The target is YbaK/prolyl-tRNA synthetase from Eubacteriales, possibly a single domain of it, numbered from the first residue shown: MFFDGAGCKNLFLRNRKGDIHYLVVVEESKTVDLKKLSKDIGSTPLSFGSEERLYNNLGLMRGSVTPMGLINNTDKKVKLIIDSDLAKSQKIAVHPNVNTATIVLSLKDLEKFVHWCGNEFSYIKI
The binder is a nanobody, numbered sequentially along its own chain, and the starting sequence is: DVQLQASGGGSVQAGGSLRLSCVASQNFSADVVMGWYRQVPGSQRERVALIISNNTVPAGSVEGRFTISRDNAKNSIYLQMNNLKPEDSAVYYCRADQGGIYWGQGTQVTVSS

Backbone model:
């Protein structure tokens, strides 16, 4: 698929206790060092959230992780982390909550969406 | 200030369809987030669907049966509701976020089995 935006991958993570979840948006070819990330955000060691945790928090299935799932996060406790290197692209490609096609939206539109949902977000150099 | 006027509710049998409308008192900015919520008595308002620019985001709870759309020429958004179920019965509210949060007055949807 060819489009005018950065291709992204989405990591659904949790702290050791499992009471805090993170959704991390990075460029799809980037390698993410979870040990470094946990230190940078002040978390206990990070690990991937289970499929059950993903569904319960974001209403999503494995293989369909997207920041658009925040619409389903009723307690608003999932924290969105956006790789600051994505800001260079101005647009990113994300999966929709339902069905097939990649959505291309500006980072400003993503920020407005997250603000509407009420979730916390931050830009981190990953 | 933006004022929002919701309409299109009513009574319908299960399996039926309704189209809700929400008209704003002034032009939307192209990048305004707008959406629909619903509420049954005794519960918090539940998000139903959002639209931002040309991107629509339905909530998982509506299982793909509802479609939000926008007509900027009429300063309106719509919610097309298909295959309605009794559990869809609620007051439906539109919301816009443009320099503040604005809510419509709500429109009742009642789905009988």
């Amino acid at each position: 698929m060819f489009f005018d935006g950065a291709g992204c991958k989405n990591l659904f993570l949790r702290n050791r206790k499992g009471d805090i979840h993170y959704l991390v948006v990075v460029e799809e070819s980037k390698t993410v060092d979870l040990k470094k990330l946990s230190k940078d955000i002040g978390s206990t060691p990070l690990s991937f959230g289970s499929e059950e945790r993903l569904y319960n928090n974001l209403g999503l299935m494995r293989g369909s992780v997207t920041p658009m799932g925040l619409i389903n996060n009723t307690d608003k406790k999932v924290k969105l982390i956006i790789d600051s290197d994505l800001a260079k692209s101005q647009k990113i490609a994300v999966h929709p909550n339902v069905n097939t096609a990649t959505i291309v939206l500006s980072l400003k539109d993503l920020e407005k969406f997250v603000h509407w949902c009420g979730n916390e977000f931050s830009y981190i150099k990953i | 200030d933006v004022q929002l006027q919701a309409s299109g509710g009513g009574s319908v049998q299960a399996g039926g369809s309704l189209r809700l409308s929400c008209v704003a008192s002034q032009n939307f900015s192209a990048d305004v987030v707008m959406g629909w919520y619903r509420q049954v008595p005794g519960s918090q308002r539940e998000r139903v669907a959002l639209i931002i620019s040309n991107n629509t985001v339905p909530a998982g709870s509506v299982e793909g049966r509802f479609t939000i759309s926008r007509d900027n020429a009429k300063n309106s958004i719509y919610l097309q509701m298909n295959n309605l179920k009794p559990e869809d019965s609620a007051v439906y509210y539109c919301r816009a976020d443009q320099g503040g949060i604005y809510w419509g007055q709500g429109t009742q949807v009642t789905v009988s089995s």
Every structure and every effect on binding described here is computed from models, and none has been tested at the bench.

Candidate 1: alanine 59 to threonine

What happens when alanine 59, a small residue in the nanobody's CDR2 loop, becomes the larger and more polar threonine?

Prediction: The candidate is predicted to bind worse than the starting design, which therefore remains the baseline. In the baseline, Ala59 only grazes the target's Ile71 and Asn72, so there is little contact to lose. With Thr59, the model no longer settles on a reliable placement at the interface, and no new contacts can be read from it. One possible reason is size: the added bulk may disturb a spot where a small side chain sits close to the target without pressing on it.

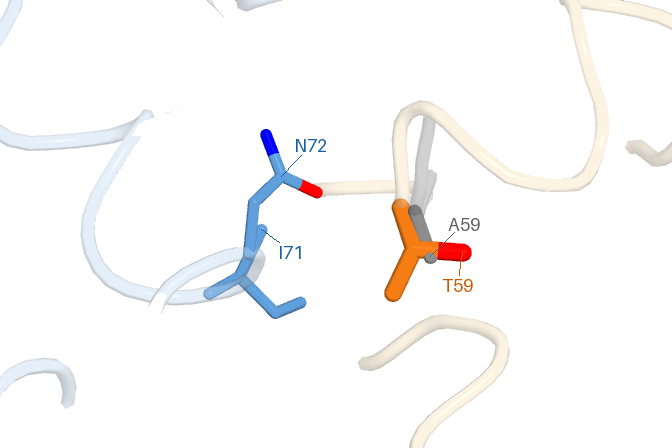
Close-up of alanine 59 to threonine, with the old side chain in gray, the new one in orange and the target's Ile71 and Asn72 in blue. Only one of the repeated predictions is pictured each time, with dashes for its possible hydrogen bonds; the discussion ignores those that don't recur across predictions.

Candidate 2: asparagine 55 to aspartate

How does the interface respond when asparagine 55, also in CDR2, is exchanged for aspartate, which is nearly the same size but negatively charged?

Prediction: The modelled interaction gets weaker, and the baseline stays as it is. Asn55 rests against the target's Ile103 in the baseline. The model gives no dependable position for Asp55, so its contacts remain unknown. Because the two side chains are so alike in size, the added charge is the likelier cause: a negative group is poorly suited to sitting against a greasy isoleucine.

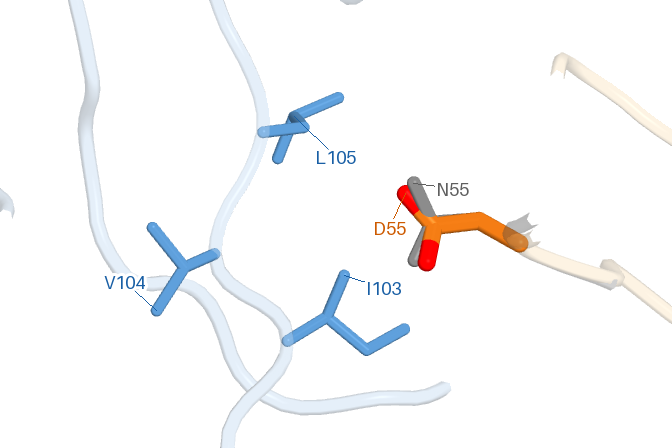
Close-up of asparagine 55 to aspartate, laid onto the earlier design's pose, with the target's Ile103, Val104 and Leu105.

Candidate 3: leucine 50 to phenylalanine

Leucine 50 lies in CDR2. Does a bigger, aromatic phenylalanine serve as well in its place?

Prediction: This candidate is predicted to bind worse, so leucine 50 is kept. In the baseline, Leu50 nestles among the target's Ile71, Phe113 and Trp116, a thoroughly hydrophobic group. Phe50 is hydrophobic too, yet the model finds no trustworthy arrangement for it. Since greasy character is preserved, size is the more plausible problem: the ring may be too large for the space that leucine fills.

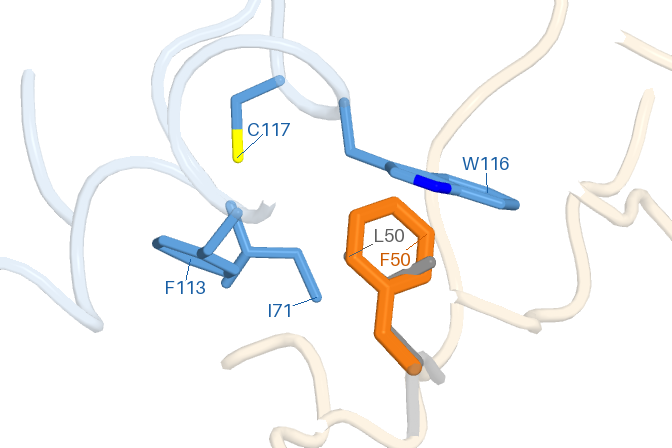
Close-up of leucine 50 to phenylalanine, with the target's Ile71, Phe113, Trp116 and Cys117.

Candidate 4: valine 57 to phenylalanine

What if the same kind of enlargement is made at valine 57, further along CDR2?

Prediction: Predicted affinity is essentially unchanged, and the baseline is not replaced. Val57 touches the target's Met68, Ile71 and Phe113. Phe57 keeps Met68 and Phe113 but gives up Ile71. Nearby, the binder's Ile52 gains contact with Phe113, while Leu50 loses Ile71 and Asn55 loses Ile103. The substitution swaps one hydrophobic side chain for another, and the gains and losses around it may roughly cancel.

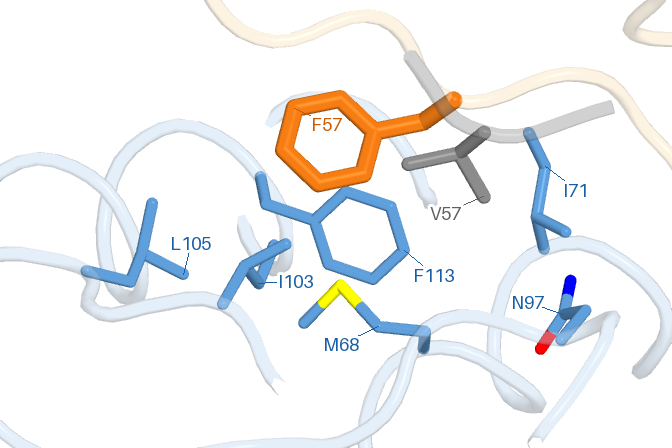
Close-up of valine 57 to phenylalanine, with the target's Met68, Ile71, Asn97, Ile103, Leu105 and Phe113.

Candidate 5: leucine 50 to lysine

Back at position 50 in CDR2, what does a long, positively charged lysine do in place of leucine?

Prediction: Predicted affinity decreases sharply, and the baseline keeps its leucine. Leu50 offers a greasy surface to the target's Ile71, Phe113 and Trp116, and none of these residues carries a charge to pair with lysine. The model cannot place Lys50 reliably, so no replacement contacts can be described. The likely cost is that of bringing a charge into hydrophobic surroundings.

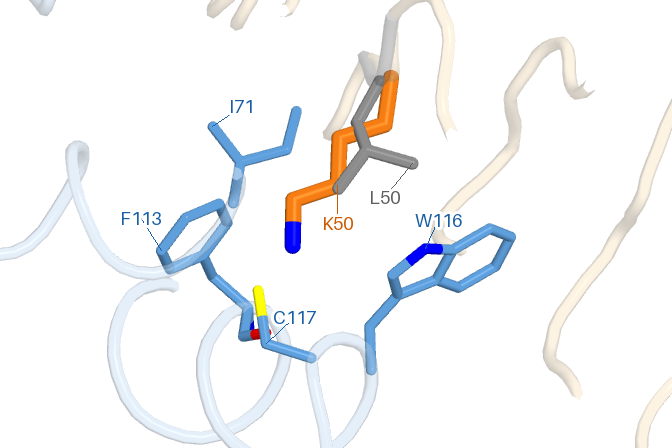
Close-up of leucine 50 to lysine, laid onto the earlier design's pose, with the target's Ile71, Phe113, Trp116 and Cys117.

Candidate 6: valine 33 to proline

Valine 33 sits in CDR1. How does the design fare when it becomes proline, a compact and more rigid residue?

Prediction: The candidate is predicted to bind better and becomes the new baseline, carrying Pro33 forward. The local contacts hardly explain this, because Val33 and Pro33 both lie against the target's Lys112 and Trp116. The visible changes are elsewhere. The binder's Arg47 now also contacts Trp116, though it comes near the like-charged Lys76 of the target, and Leu50 loses its contact with Ile71. Proline's stiffness may help hold the loop in shape, but the contacts alone do not show it.

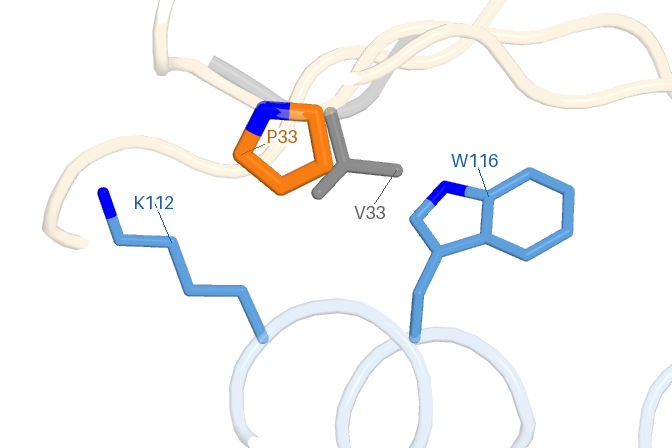
Close-up of valine 33 to proline, with the target's Lys112 and Trp116.

Candidate 7: serine 53 to alanine

With Pro33 in the baseline, what is the effect of trimming serine 53 in CDR2 to alanine, which removes its hydroxyl group?

Prediction: The modelled interaction gets weaker, so the baseline retains Ser53. In the baseline, Ser53 makes a hydrogen bond to the target's Asp109. Ala53 cannot make that bond with its side chain and merely skims the same aspartate. Losing a polar partner for a charged target residue is a simple and likely explanation.

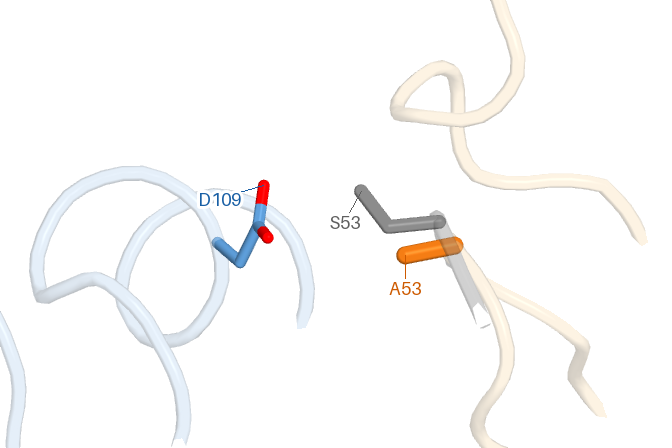
Close-up of serine 53 to alanine, with the target's Asp109.

Candidate 8: aspartate 31 to serine

Aspartate 31 is a negatively charged residue in CDR1. Can the small, neutral serine stand in for it?

Prediction: Predicted affinity stays about level, and the baseline keeps Asp31. There, Asp31 forms a salt bridge with the target's Lys112, and its backbone adds a hydrogen bond to the same lysine. Ser31 gives up the salt bridge but still hydrogen-bonds to Lys112. The binder's Arg47 also loses its contact with Trp116 and is no longer close to the like-charged Lys76. The remaining polar link to Lys112 may make up for part of the lost charge pairing.

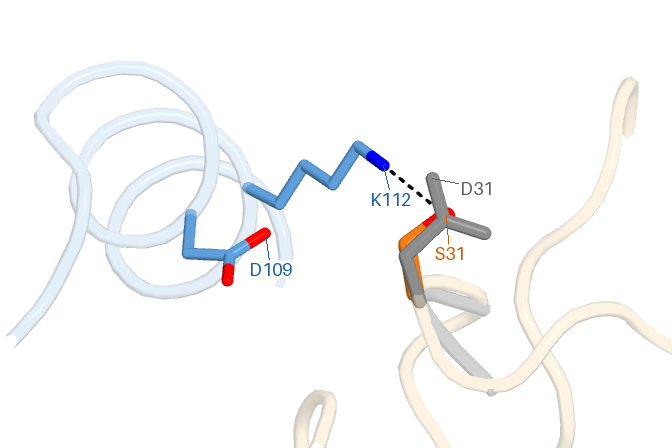
Close-up of aspartate 31 to serine, with the target's Asp109 and Lys112.

Candidate 9: isoleucine 52 to asparagine

What becomes of the interface when isoleucine 52, a hydrophobic CDR2 residue, is replaced by the polar asparagine?

Prediction: The candidate is predicted to bind far worse, and the baseline is unchanged. Ile52 lies against the target's Asp109 and Lys112 in the baseline. Those are charged residues, so a polar replacement might look reasonable on paper, yet the model finds no reliable placement for Asn52. This suggests that the position depends on a greasy side chain, perhaps one that covers the carbon-rich parts of its neighbors.

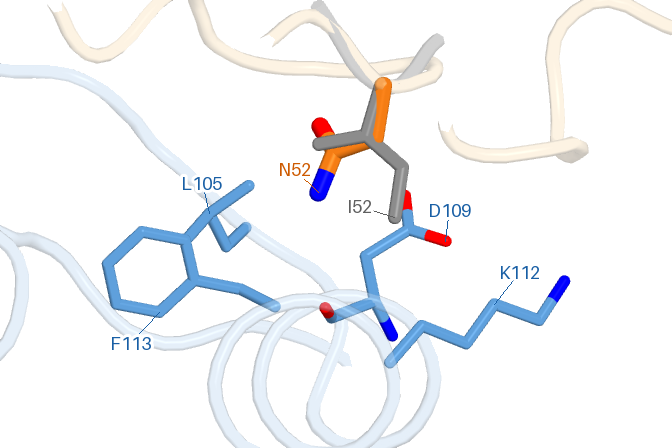
Close-up of isoleucine 52 to asparagine, laid onto the earlier design's pose, with the target's Leu105, Asp109, Lys112 and Phe113.

Candidate 10: aspartate 31 to tryptophan

Does position 31 in CDR1 accept tryptophan, the largest side chain and an uncharged one, instead of aspartate?

Prediction: The modelled interaction gets much weaker, and Asp31 stays in the baseline. Asp31 holds the target's Lys112 through its salt bridge and a backbone hydrogen bond. Trp31 has no negative charge to offer, and the model does not position it dependably. The loss of charge and the large increase in size could both contribute, and this candidate cannot separate them.

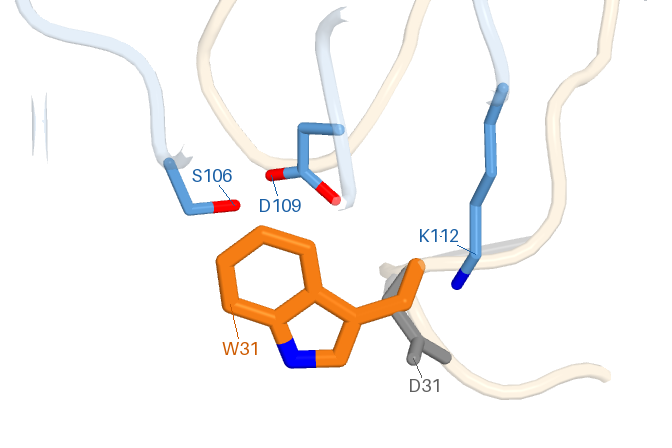
Close-up of aspartate 31 to tryptophan, laid onto the earlier design's pose, with the target's Ser106, Asp109 and Lys112.

Candidate 11: proline 58 to tyrosine

Proline 58 is in CDR2. What follows when it is exchanged for tyrosine, which is larger, aromatic and able to hydrogen-bond?

Prediction: Predicted affinity increases, and the baseline now carries Tyr58 along with Pro33. Pro58 scarcely meets the target's Ile71. At Tyr58, the backbone, not the ring, hydrogen-bonds to the target's Asn97. Other binder residues gain as well: Tyr37 hydrogen-bonds to the backbone of Trp116, Arg47 contacts Lys76, and Glu63 contacts Val98. The improvement may reflect this wider set of contacts, with no single one clearly responsible.

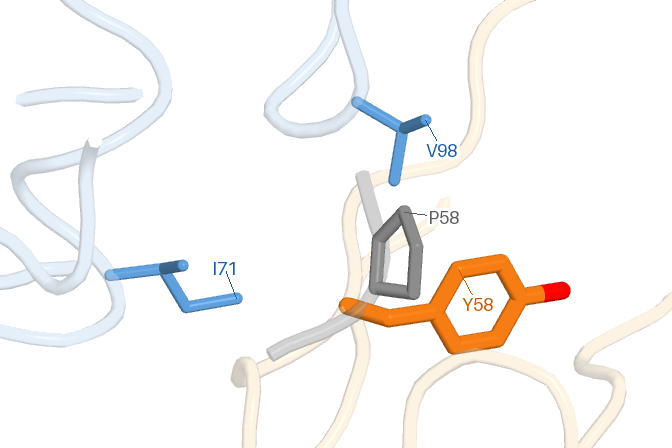
Close-up of proline 58 to tyrosine, with the target's Ile71 and Val98.

Candidate 12: aspartate 31 to glutamine

On the baseline with Pro33 and Tyr58, can glutamine, polar but neutral and somewhat longer, replace aspartate 31 in CDR1?

Prediction: The candidate is predicted to bind worse, leaving the baseline as it was. The backbone hydrogen bond from position 31 to the target's Lys112 survives, but the salt bridge does not. The binder's Asn55 also loses contact with Ile103. The missing negative charge opposite a lysine is the most direct explanation.

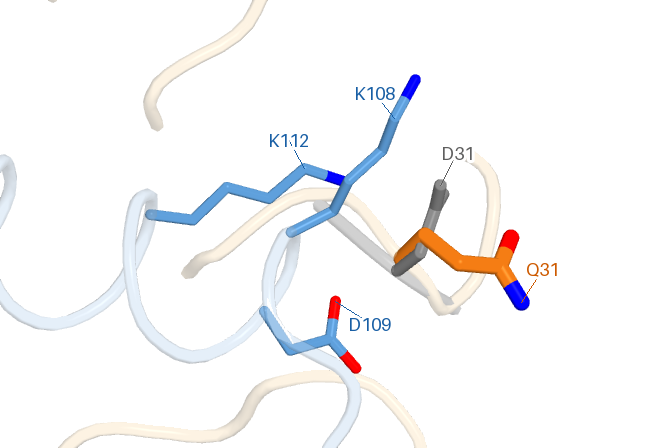
Close-up of aspartate 31 to glutamine, with the target's Lys108, Asp109 and Lys112.

Candidate 13: isoleucine 52 to leucine

Leucine has the same size and greasiness as isoleucine but a different branching. Does that matter at position 52 in CDR2?

Prediction: The modelled interaction gets stronger, and Leu52 joins Pro33 and Tyr58 in the baseline. Ile52 touches the target's Asp109 and Lys112. Leu52 keeps both and also reaches Phe113. That additional hydrophobic contact, made by a side chain of unchanged size, is a plausible source of the gain.

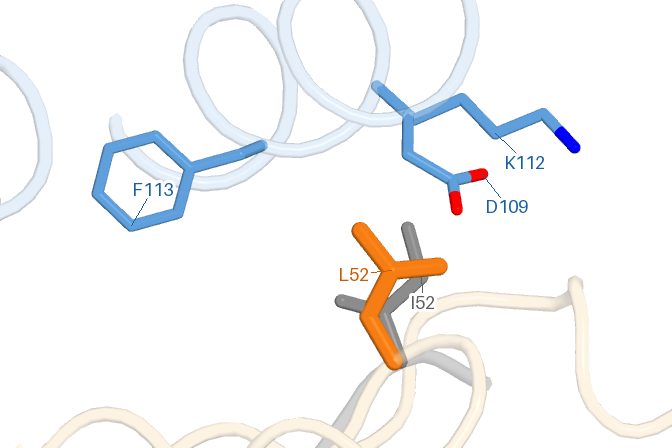
Close-up of isoleucine 52 to leucine, with the target's Asp109, Lys112 and Phe113.

Candidate 14: leucine 52 to histidine

What if the new leucine 52 gives way to histidine, a polar ring?

Prediction: Predicted affinity falls steeply, and the baseline holds on to Leu52. The leucine sits against the target's Asp109, Lys112 and Phe113. For His52 the model reaches no reliable arrangement, so it is unclear whether any of these contacts remain. As with asparagine at this position, the likely problem is polarity where a greasy side chain is favored.

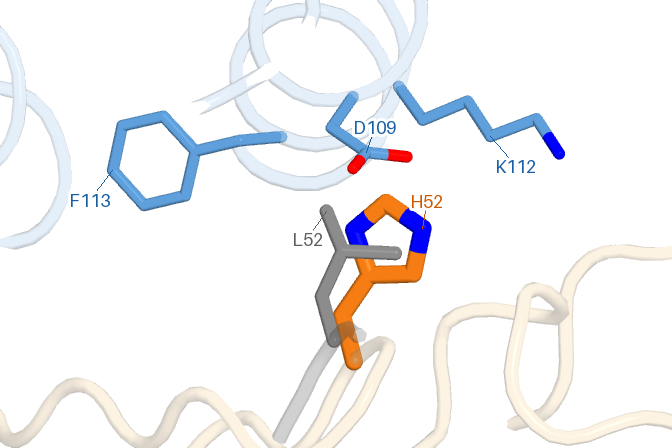
Close-up of leucine 52 to histidine, with the target's Asp109, Lys112 and Phe113.

Candidate 15: arginine 95 to asparagine

Arginine 95 belongs to CDR3. How does the design respond when this long, positively charged residue becomes the shorter, neutral asparagine?

Prediction: The candidate is predicted to bind better, and Asn95 enters the baseline beside Pro33, Leu52 and Tyr58. Arg95 lies against the target's Trp116. Asn95 keeps that contact and adds a hydrogen bond to the same tryptophan. The binder's Asp97, also in CDR3, now touches Trp116 and hydrogen-bonds to its backbone. A short polar side chain seems to suit this spot, although the gains at Asp97 may matter just as much.

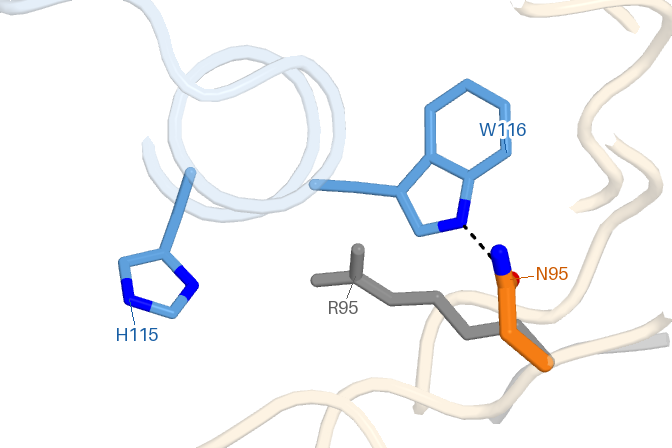
Close-up of arginine 95 to asparagine, with the target's His115 and Trp116.

Candidate 16: proline 33 to glutamate

Position 33 in CDR1 is near a lysine of the target. What does a negatively charged glutamate do there in place of proline?

Prediction: The modelled interaction becomes far weaker, and Pro33 remains in the baseline. Pro33 lies against both Lys112 and Trp116 of the target. Glutamate could in principle attract the lysine, but the model gives Glu33 no dependable position. A likely reason is that a charged group is a poor neighbor for the tryptophan, while Asp31 already pairs with Lys112.

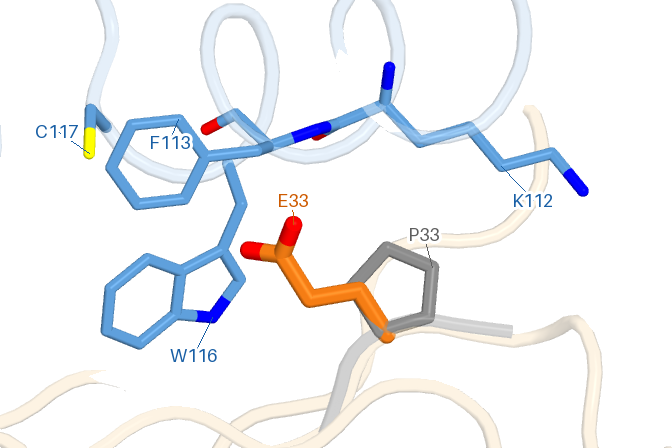
Close-up of proline 33 to glutamate, laid onto the earlier design's pose, with the target's Lys112, Phe113, Trp116 and Cys117.

Candidate 17: glycine 100 to asparagine

Glycine 100 is in CDR3 and has no side chain. Does giving it the polar side chain of asparagine alter binding?

Prediction: Predicted affinity is practically the same, and the baseline is left alone. Neither Gly100 nor Asn100 makes a lasting contact with the target. A position this far from the interface would be expected to have little direct influence, which fits the result.

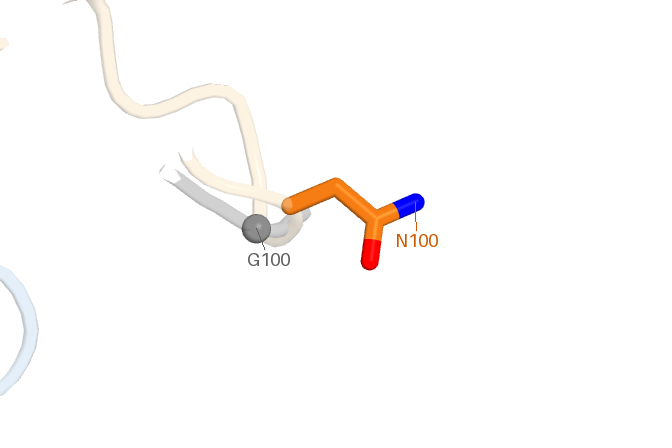
Close-up of glycine 100 to asparagine, where no target residue is close enough to be drawn.

Candidate 18: aspartate 31 to leucine

What happens if aspartate 31 in CDR1 becomes leucine, similar in size but hydrophobic and uncharged?

Prediction: The candidate is predicted to bind worse, so Asp31 stays. The backbone hydrogen bond to the target's Lys112 persists with Leu31, but the salt bridge disappears. Since the backbone link is intact, the loss most likely comes from the missing negative charge.

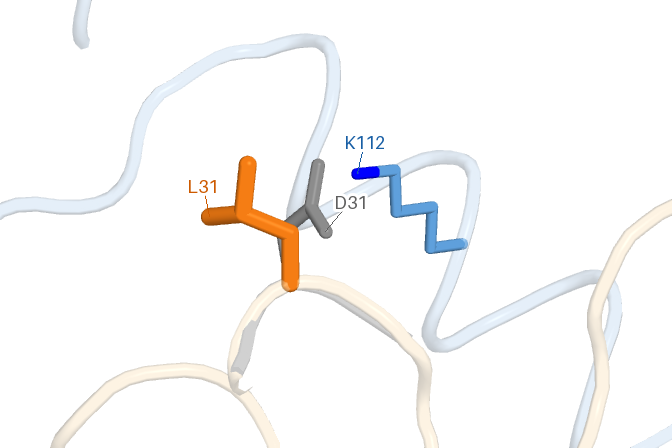
Close-up of aspartate 31 to leucine, with the target's Lys112.

Candidate 19: valine 57 to asparagine

Valine 57 in CDR2 is small and greasy. Can asparagine, polar and only slightly larger, do its job?

Prediction: Predicted affinity drops greatly, and the baseline keeps Val57. Asn57 still touches the target's Ile71 and Phe113 and gains a hydrogen bond to Asn97, but it loses Met68. The new bond evidently does not compensate in the model. Placing a polar side chain among hydrophobic target residues probably costs more than the bond returns.

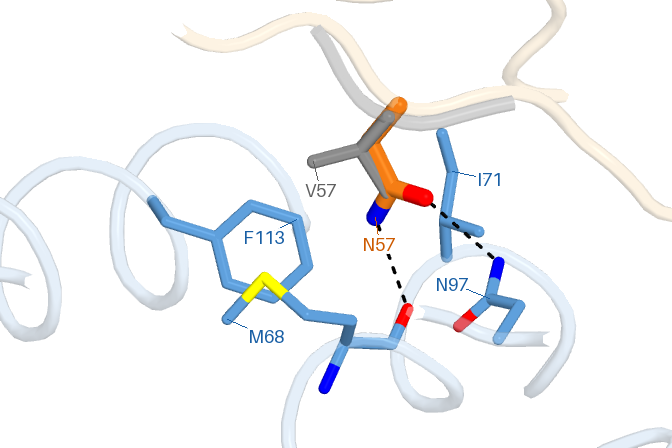
Close-up of valine 57 to asparagine, with the target's Met68, Ile71, Asn97 and Phe113.

The best design overall

Which design comes out ahead?

Prediction: It is the last baseline, which carries proline 33, leucine 52, tyrosine 58 and asparagine 95. It is predicted to bind far better than the starting nanobody, and its sequence is: DVQLQASGGGSVQAGGSLRLSCVASQNFSADVPMGWYRQVPGSQRERVALILSNNTVYAGSVEGRFTISRDNAKNSIYLQMNNLKPEDSAVYYCNADQGGIYWGQGTQVTVSS

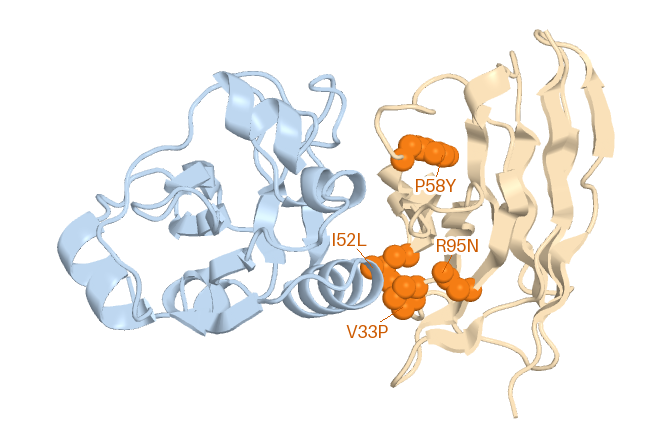
The whole final complex, with the target in pale blue, the binder in pale orange and the side chains that differ from the start as orange spheres.

What this target wants from a binder

Which positions carry the interface, and what does each need?

Prediction: The models favor a greasy CDR2 set against the target's hydrophobic patch of Met68, Ile71, Phe113 and Trp116. Position 50 does best with leucine; phenylalanine is worse and lysine far worse. Position 52 favors leucine over isoleucine, and polar asparagine or histidine is very costly. Position 57 accepts valine or phenylalanine about equally, but not asparagine.

Around that patch, polar groups help where they have a partner. Serine 53 should keep its hydrogen bond to the target's Asp109. Aspartate 31 suits Lys112: glutamine and leucine are worse there and tryptophan far worse, although serine came out level on an earlier baseline. Asparagine 95 is favored over arginine beside Trp116, with Asp97 possibly sharing the credit.

Proline 33 and tyrosine 58 are both favored over the original residues, but their contacts leave the reasons uncertain. The binder's Tyr37, Arg47, Gly60 and Asp97 also contact the target in the final model; none was varied, so their importance is only inferred.

What should be avoided? The predictions speak against placing charge or polarity in the greasy patch, as with lysine 50 or asparagine 57, and against glutamate at position 33 beside Trp116. They also disfavor aspartate at position 55, near Ile103, and threonine at position 59, where the small alanine does better. Position 100, away from the target, appears to matter little.